Nanobody substitutions at a strand and loop surface of NAD(+) kinase

The starting design is a nanobody (VHH) of 123 residues, modelled against NAD(+) kinase from Bacteroidota; the target sequence may be a single domain of the enzyme. All structures and effects described here come from calculation, and none has been measured in the laboratory.

Target: MAVKALAQRTYVEDRRTLIHVDANISLFGEVPYALNEFTLLKRDVNSMIKIHTYLNGEFLNTYWADGLIVAPDSQSFVITPVAPHNLNVRPIVVPDDNVISFEIESRGDQVICSLDARREIVHKDVQLAIRKEQFTVNLLRLSENNFLQTLHNKLTWGLDKRN

Starting design: QVQLQESGGGLVQAGGSLRLSCTASGRDASKYNMGWFRQAPGKDREFVAAIFWFGIPFDNAGSVKGRFTISRDNAKNTVYLQMNSLKPEDTAVYYCAANERASWSVNDPDVYWGQGTQVTVSS

Predicted structure:
């Protein structure tokens, strides 16, 4: 099915930007990038954390919340707090050519980082930066989309690697 | 723990160019953000430019935007400040700095400082 669709050009390409995570420790191994999101969460169930957020080294905002989500969307990053102390805090949208970095205040010594579904526990003093990955991926979408997941996995490395 | 050695200062005519270098050594030197501050006579030390440990620059200070370019060579743990279109008001002692944090303050006790290099721009 998928091979026939490729030969007949009955597919739609969906070019996706990826998030890249830089850290001052070894984090997420050989796959420090994600398609969907980066998440920073408190580990201590009894208290929120404060997340001082910077764009290219310049202060953006302090979130007092259970955590923070950064997701790519339309040449932008969307920064969304998780269960914020101020119940009416809205997402902030910034261009995806910014580097987003954090300084964390927490009663507990550790926080949880996740990159899509991969989770790691780190010390709150970790230095993290989120940026656009240098390469993109092309998702091929057909009416029979299950076969495209296999093809996508084989095609993504190197298709749009930029320096 | 981190030691910084600056070089490249000197006297230059207005409109000229100069390139500063700073080499970091010591434990985990490659994990530091690096940057430049400057201090003119009678003034406070001010931020000029910085670059993340992974090689992407911060936004430069407004007064030098478009004229100064920061870069780094991670193999040598060396950061460079290319200063073009120099003006007399760029005259200052330029300090290399290293910081694990992305947020910088002159008073931050975790910032490592070089000894400074004099840049003098004559009219």
């Amino acid at each position: 099915m998928a091979v026939k669709a490729l030969a007949q050009r009955t597919y739609v390409e969906d070019r996706r930007t990826l998030i890249h995570v830089d850290a001052n420790i070894s984090l997420f191994g050989e796959v420090p990038y994600a398609l969907n999101e980066f998440t920073l969460l408190k580990r201590d169930v009894n208290s929120m954390i404060k997340i001082h957020t910077y764009l290219n080294g310049e202060f953006l905002n302090t979130y007092w919340a259970d955590g923070l989500i950064v997701a790519p969307d339309s040449q932008s990053f969307v920064i969304t707090p998780v269960a914020p102390h101020n119940l009416n805090v809205r997402p902030i949208v910034v261009p995806d050519d910014n580097v987003i970095s954090f300084e964390i205040e927490s009663r507990g010594d550790q926080v949880i980082c996740s990159l899509d579904a991969r989770r790691e526990i780190v010390h709150k003093d970790v230095q993290l930066a989120i940026r656009k990955e240098q390469f993109t991926v092309n998702l091929l979408r057909l009416s029979e989309n299950n076969f495209l997941q296999t093809l996508h996995n084989k095609l993504t490395w190197g298709l749009d690697k930029r320096n | 723990q981190v030691q910084l050695q600056e070089s490249g200062g000197g006297l230059v005519q207005a409109g000229g160019s100069l390139r500063l270098s700073c080499t970091a050594s010591g434990r985990d030197a490659s994990k530091y953000n690096m940057g430049w501050f400057r201090q003119a006579p009678g003034k406070d030390r001010e931020f000029v430019a910085a670059i993340f440990w992974f090689g992407i620059p911060f936004d430069n200070a407004g007064s030098v935007k478009g004229r100064f370019t920061i870069s780094r060579d991670n193999a040598k743990n060396t950061v460079y400040l290319q200063m073009n279109s120099l003006k007399p008001e760029d005259t200052a002692v330029y300090y290399c700095a290293a910081n694990e944090r992305a947020s910088w303050s002159v008073n931050d006790p975790d910032v490592y400082w070089g000894q400074g290099t004099q840049v003098t721009v004559s009219s």

Residues are numbered sequentially along each chain, not by an antibody scheme. The binder rests on a patch of strands and adjoining loops. In CDR1, K31 hydrogen bonds to the backbone of target N24. CDR2 supplies mostly nonpolar contact: F52 lies against target V99, W53 against target D22, A23 and Q127, F54 against target D22, V99, A129 and R131, and I56 against target V99 and R131. Binder F58 meets target N56 and G57, while binder D59 touches target N56 and sits near the like charge of target E58. In CDR3, R101 leans on target E103, A102 forms a backbone hydrogen bond to that same residue, and S103 touches target Y54. This design is the first running best.

1. E100Y/A102L, both in CDR3, is predicted to improve binding. Binder E100 only grazes target Q127, whereas Y100 lies against target Q127 and N24 and hydrogen bonds to N24. L102 keeps the backbone bond to target E103 and adds nonpolar contact with target Y54, S101, F102 and E103. Binder R101 gains a salt bridge to target D125, although K31 loses its hydrogen bond. Both new side chains plausibly cover surface left open before, but their shares cannot be separated. The variant becomes the running best.

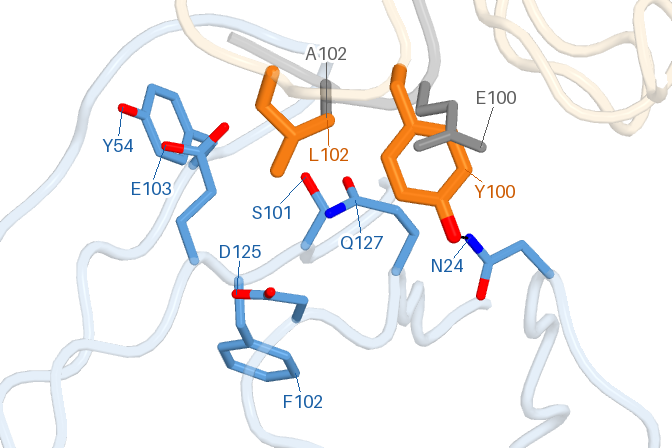
E100Y/A102L beside target N24, Y54, S101, E103 and Q127, with old side chains in gray, new ones in orange and target residues in blue. Here and below, any dashes link polar atoms that lie close in one sampled model; the text counts only contacts that most of the models share.

2. With F54W in CDR2, predicted binding is much weaker. Binder F54 sits against target D22 and A129, and with tryptophan there the model finds no reliable placement for the nanobody. The larger indole may not fit the space that holds a phenyl ring. F54 stays.

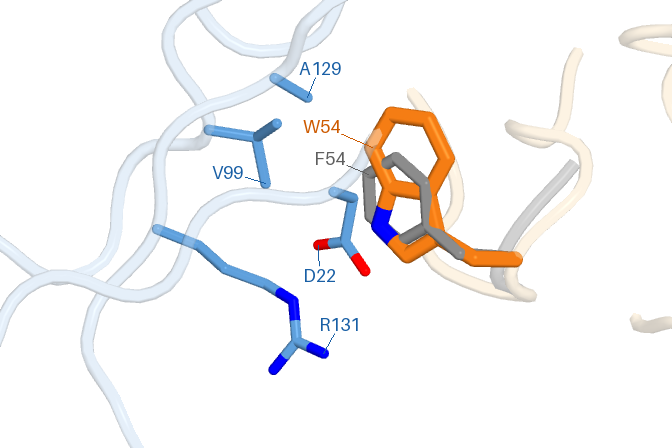
F54W near target D22, V99, A129 and R131, with the variant laid onto the earlier design's pose.

3. I56V/L102Y, in CDR2 and CDR3, gives a predicted gain. The shorter V56 all but withdraws from target V99 and R131. Y102 keeps the contacts with target Y54, S101 and E103, including the backbone bond, gives up target F102, and adds hydrogen bonds to target S101 and Q127. Binder Y100 also picks up hydrogen bonds to the backbone of target D125 and, through its own backbone, to target Q127. A ring tipped with a hydroxyl seems suited to this partly polar surface, though this variant alone cannot assign the credit. Both substitutions enter the running best.

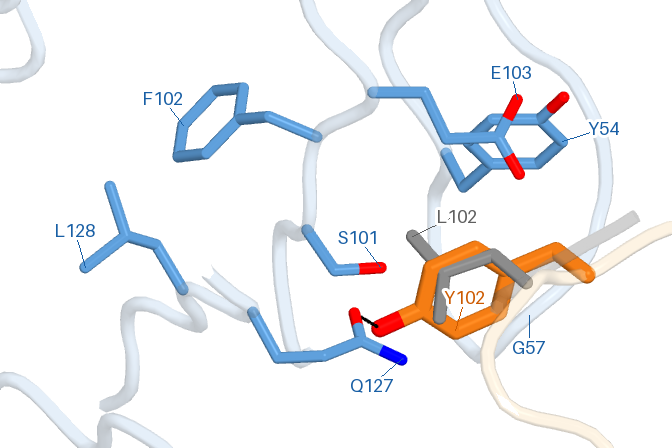
L102Y among target Y54, S101, F102, E103 and Q127.

4. Y102L/S103E in CDR3 makes the design far less likely to bind, by the model. The nanobody shifts on the target, and L102 only brushes target D22 and A23, away from the site that Y102 occupies. Binder Y100 loses its backbone-mediated bonds to target D125 and Q127. Neither serine nor glutamate at binder position 103 holds a lasting contact, so the contacts do not show what that substitution contributes. The pair is dropped.

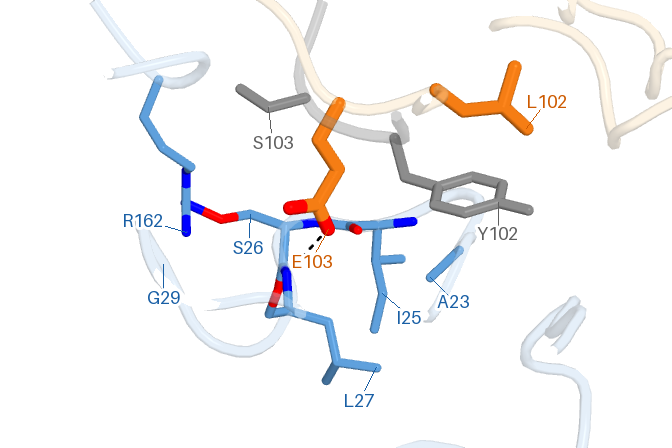
Y102L/S103E near target A23, I25, S26 and L27, with the old binder laid onto the new pose.

5. F58L/R101G, in CDR2 and CDR3, brings a large predicted loss. In the running best, F58 lies over target G57 and R101 against target E103; the variant has no dependable docked position. A flat ring can sit close to a glycine in a way that branched leucine may not, and glycine at 101 removes a side chain while loosening the loop. Either could be responsible, and neither is kept.

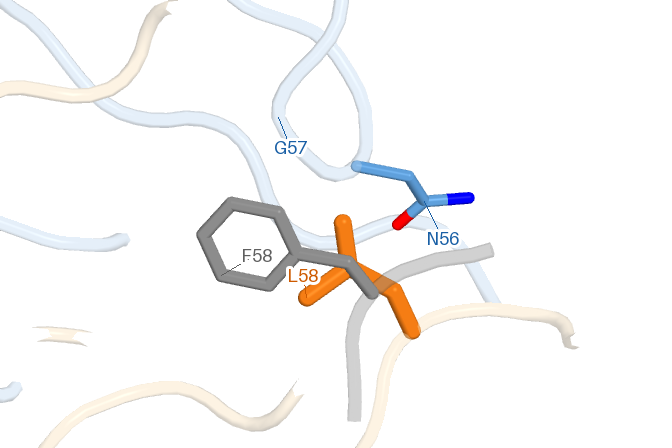
F58L beside target N56 and G57.

6. Y100K/R101G in CDR3 is predicted to impair binding severely. Binder Y100 ties together target N24, D125 and Q127, and R101 rests on target E103. With both replaced, the model cannot settle on a complex. Flexible lysine probably stands in poorly for the phenol ring, but its effect is entangled with that of the glycine. The running best is unchanged.

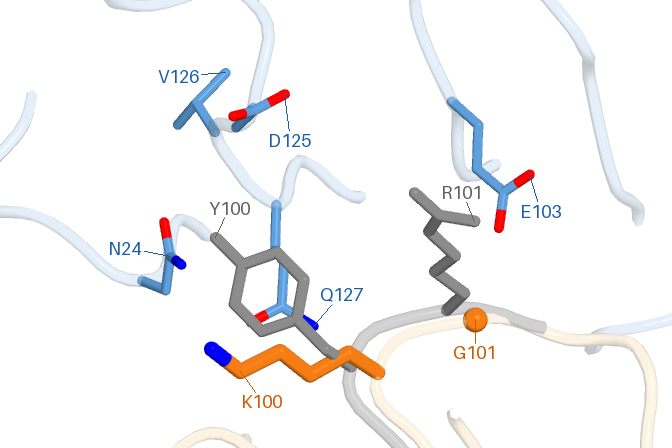
Y100K/R101G with target N24, E103, D125 and Q127.

7. For S103E/W104M in CDR3, predicted binding is far weaker. Neither binder S103 nor W104 touches the target consistently, yet the variant cannot be placed with any certainty. Lost contacts do not explain this; an added charge or an altered loop shape might. Both substitutions are set aside.

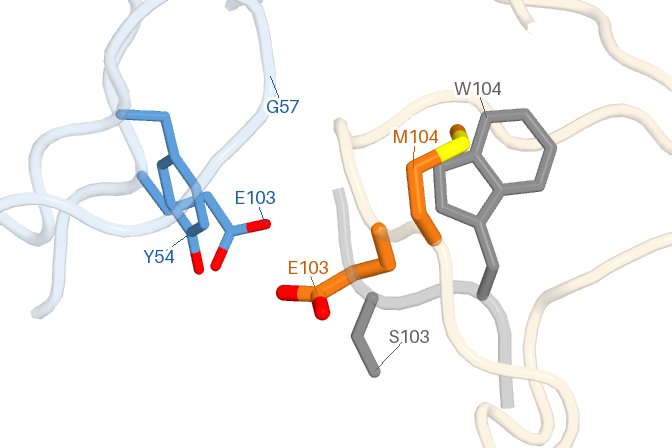
S103E/W104M near target Y54, G57 and E103, with the variant laid onto the earlier design's pose.

8. F52L in CDR2 gives a large predicted loss. Binder F52 spans target N56 and V99, while L52 leaves V99 and lies against target N56 and G57. Nearby, binder F54 comes away from target D22 and R131. New hydrogen bonds from binder K31 and W53 to target Q127 evidently do not compensate. The ring may help to seat CDR2 in this background, and F52 is retained.

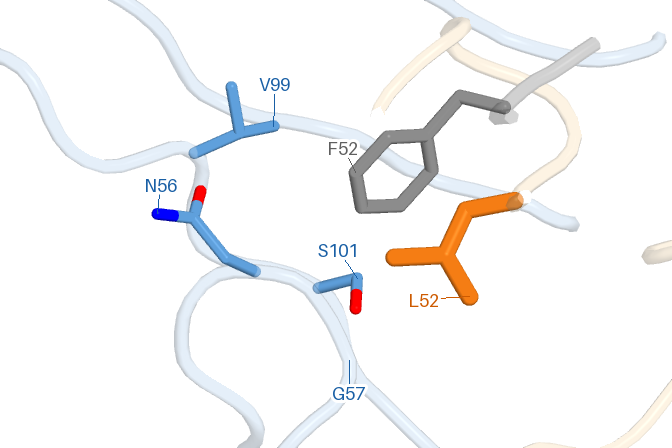
F52L beside target N56, G57, V99 and S101.

9. Y102L alone in CDR3 is predicted to impair binding. Leucine still covers target Y54, S101 and E103, adds target F102 and keeps the backbone bond, but it cannot make the side-chain hydrogen bonds to target S101 and Q127. Binder Y100 again loses its backbone-mediated bonds to target D125 and Q127. Because V56 is unchanged, this comparison isolates a preference for tyrosine at 102, probably for its polar tip and its support of the neighbouring loop. Y102 stays.

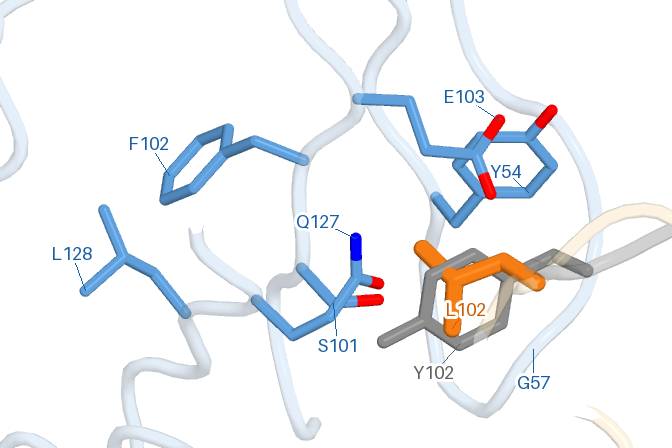
Y102L among target Y54, S101, F102, E103 and Q127.

10. F58L/Y102L, in CDR2 and CDR3, is much less likely to bind, by the model. L58 touches target N56 as well as G57, but L102 retains only its contact with target S101 and the backbone bond to target E103. Binder Y100 loses its backbone bond to target Q127. The drop exceeds that for Y102L alone, suggesting that F58L adds a cost, at least in this combination. The variant is not carried forward.

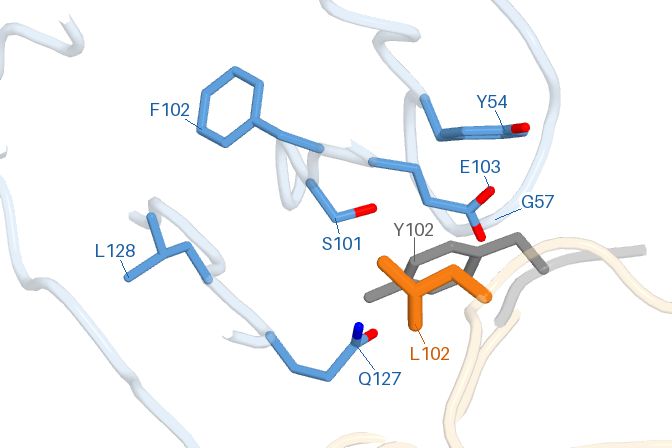
Y102L with target Y54, G57, S101, E103 and Q127.

11. K31S in CDR1 is predicted to improve binding. Binder K31 simply rests against target N24. S31 keeps that contact, hydrogen bonds to N24, and makes a backbone hydrogen bond to target Q127, while binder W53 extends onto target A129. A short hydroxyl side chain probably lets CDR1 approach more closely than a long, mobile lysine does. The variant becomes the running best.

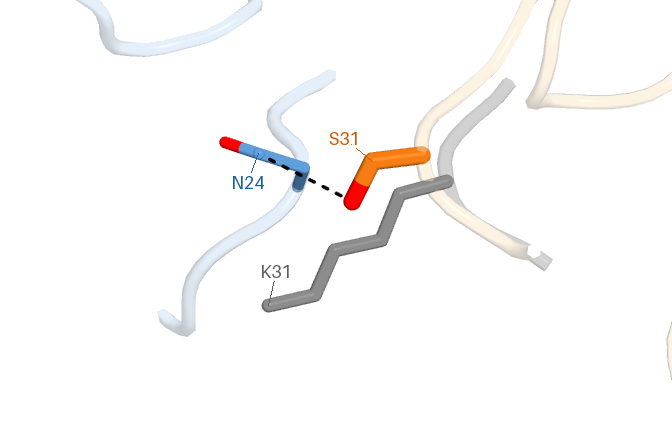
K31S beside target N24.

12. F58L/Y102L, now with S31 present, again makes predicted binding much weaker. L58 moves from target G57 to N56, and binder F52 loses its own contact with target N56. L102 keeps target Y54 and the backbone bond to target E103 and reaches target G57, but loses both contact and hydrogen bond with target S101. The altered CDR1 does not rescue this pair, so both aromatic residues remain.

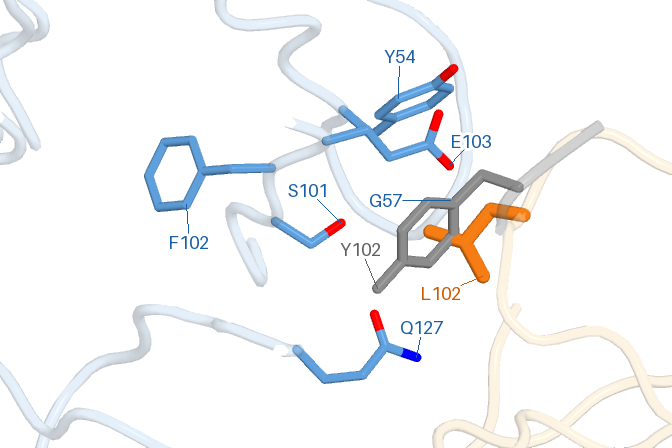
Y102L near target Y54, G57, S101 and E103.

13. R101G by itself in CDR3 produces a large predicted loss. In the running best, R101 lies along target E103 and forms a salt bridge with target D125; without it, no convincing complex emerges. Arginine plausibly complements these acidic residues, and glycine may also make the loop too flexible. This substitution could be enough to account for variants 5 and 6, which therefore say little about F58L or Y100K. R101 is kept.

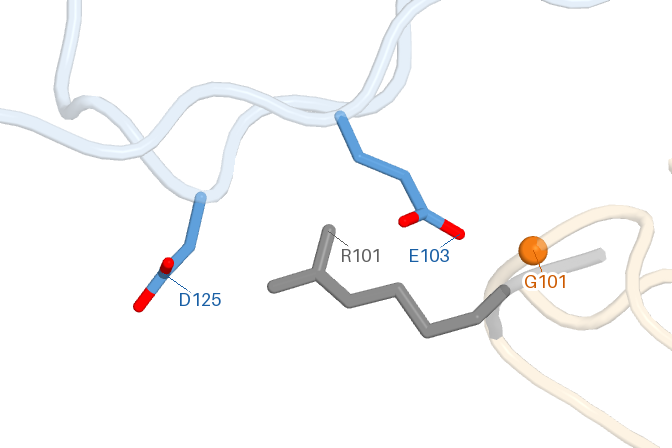
R101G near target E103 and D125, with the variant laid onto the earlier design's pose.

14. S103E by itself in CDR3 is predicted to impair binding sharply. Binder S103 has no persistent partner, yet the glutamate variant finds no trustworthy placement. The contacts offer no explanation, though a longer, negative side chain could be crowded or repelled on a surface bearing target E58 and E103. The result also means that variant 7 cannot be blamed on W104M. S103 stays.

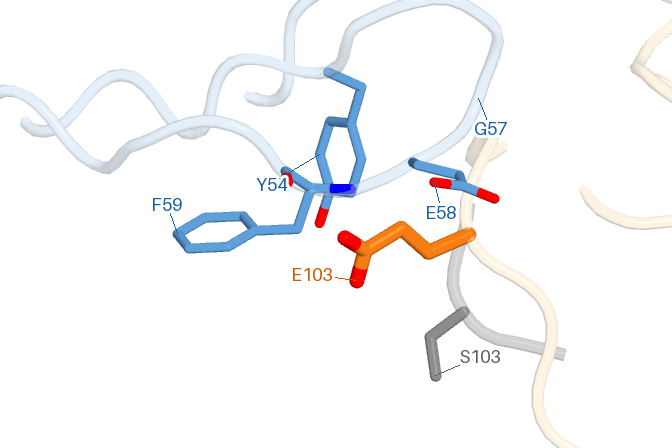
S103E near target Y54, G57, E58 and F59, with the variant laid onto the earlier design's pose.

15. With F52V/F54I in CDR2, the design is far less likely to bind, by the model. F52 covers target N56 and V99, and F54 covers target D22, A129 and R131. Replacing both with smaller, beta-branched residues leaves the binding position unresolved. Hydrophobicity alone seems insufficient without the reach and flat faces of the rings, although the two effects are not separable. Neither substitution is adopted.

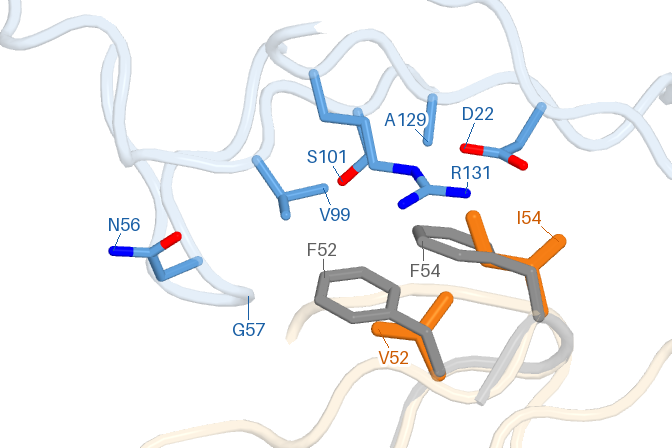
F52V/F54I near target D22, N56, V99, A129 and R131, with the variant laid onto the earlier design's pose.

16. Y102L/N107L in CDR3 gives a large predicted loss. L102 preserves the contacts with target Y54, S101 and E103 but lacks the hydrogen bond to S101. Binder F52 slips off target N56, and W53 off target A129. Position 107 of the binder has no regular target contact with either side chain, so any effect there is probably indirect, and the contacts explain the size of the loss only in part. The running best stands.

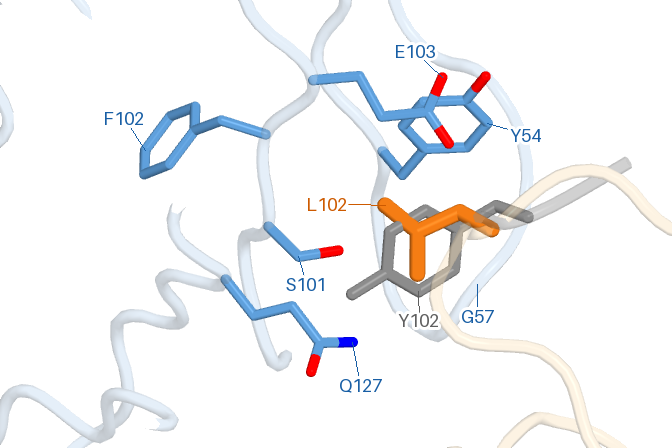
Y102L beside target Y54, S101, F102 and E103.

17. W53Y/Y102D, in CDR2 and CDR3, leaves predicted binding far weaker. Binder W53 spreads across target D22, A23, Q127, L128 and A129, and Y102 holds target Y54, S101 and E103. The variant cannot be docked reliably. Tyrosine offers less surface than tryptophan, and aspartate would put a negative charge beside target E103, so either may contribute. Both are discarded.

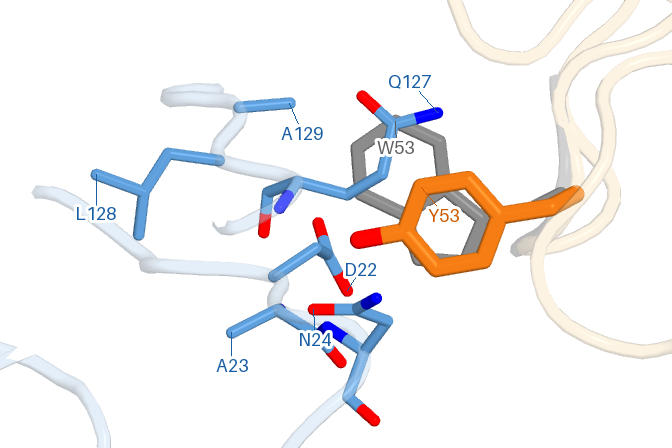
W53Y near target D22, A23, Q127, L128 and A129, with the variant laid onto the earlier design's pose.

18. F52L in CDR2, this time alongside S31, leaves predicted binding about the same. As in variant 8, leucine trades target V99 for G57, and binder F54 stops lying against target D22 and R131. Here F54 takes over target V99 and makes a backbone hydrogen bond to target R131, while W53 bonds to target Q127 and Y102 loses its bond to target S101. This rearrangement may offset the missing ring, so the cost of leucine appears to depend on the background. With no clear gain, F52 is retained.

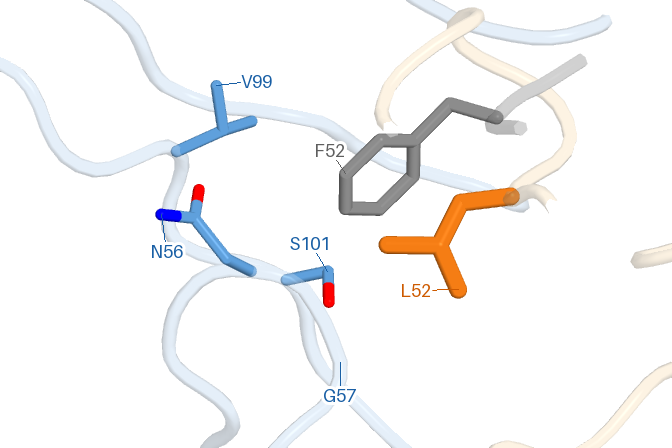
F52L with target N56, G57, V99 and S101.

The best design overall is variant 11, which carries K31S/I56V/E100Y/A102Y relative to the start. Its predicted binding is much stronger than that of the starting design, and the model places its interface with confidence.

Final design: QVQLQESGGGLVQAGGSLRLSCTASGRDASSYNMGWFRQAPGKDREFVAAIFWFGVPFDNAGSVKGRFTISRDNAKNTVYLQMNSLKPEDTAVYYCAANYRYSWSVNDPDVYWGQGTQVTVSS

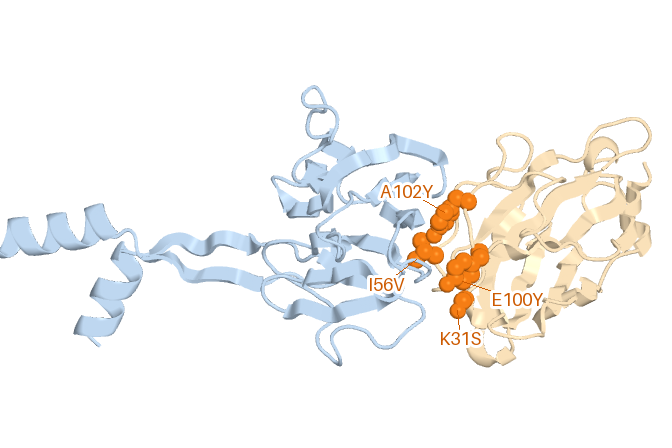
The whole final complex, with the target in pale blue, the binder in pale orange and the side chains that differ from the start as orange spheres.

For this target, the predictions favor broad aromatic contact supported by well-placed polar groups. In CDR2 they favor W53 over target D22, A23 and Q127 to A129, with F54 against target D22, A129 and R131. F52 at target N56 and V99 and F58 over target G57 complete that face. Leucine at 52 is tolerated only in the S31 background, the evidence for W53 and F58 comes from paired substitutions, and V56 is carried along without a demonstrated benefit of its own.

In CDR3 the predictions favor Y100 linking target N24, D125 and Q127, positively charged R101 at target E103 and D125, and Y102, whose ring meets target Y54 while it hydrogen bonds to target S101 and E103. In CDR1 they favor a small polar residue, S31, beside target N24. They disfavor enlarging binder F54 to tryptophan, shrinking F52 and F54 together, replacing R101 with glycine, exchanging Y102 for leucine, and placing glutamate at binder position 103, even though the serine there makes no lasting contact.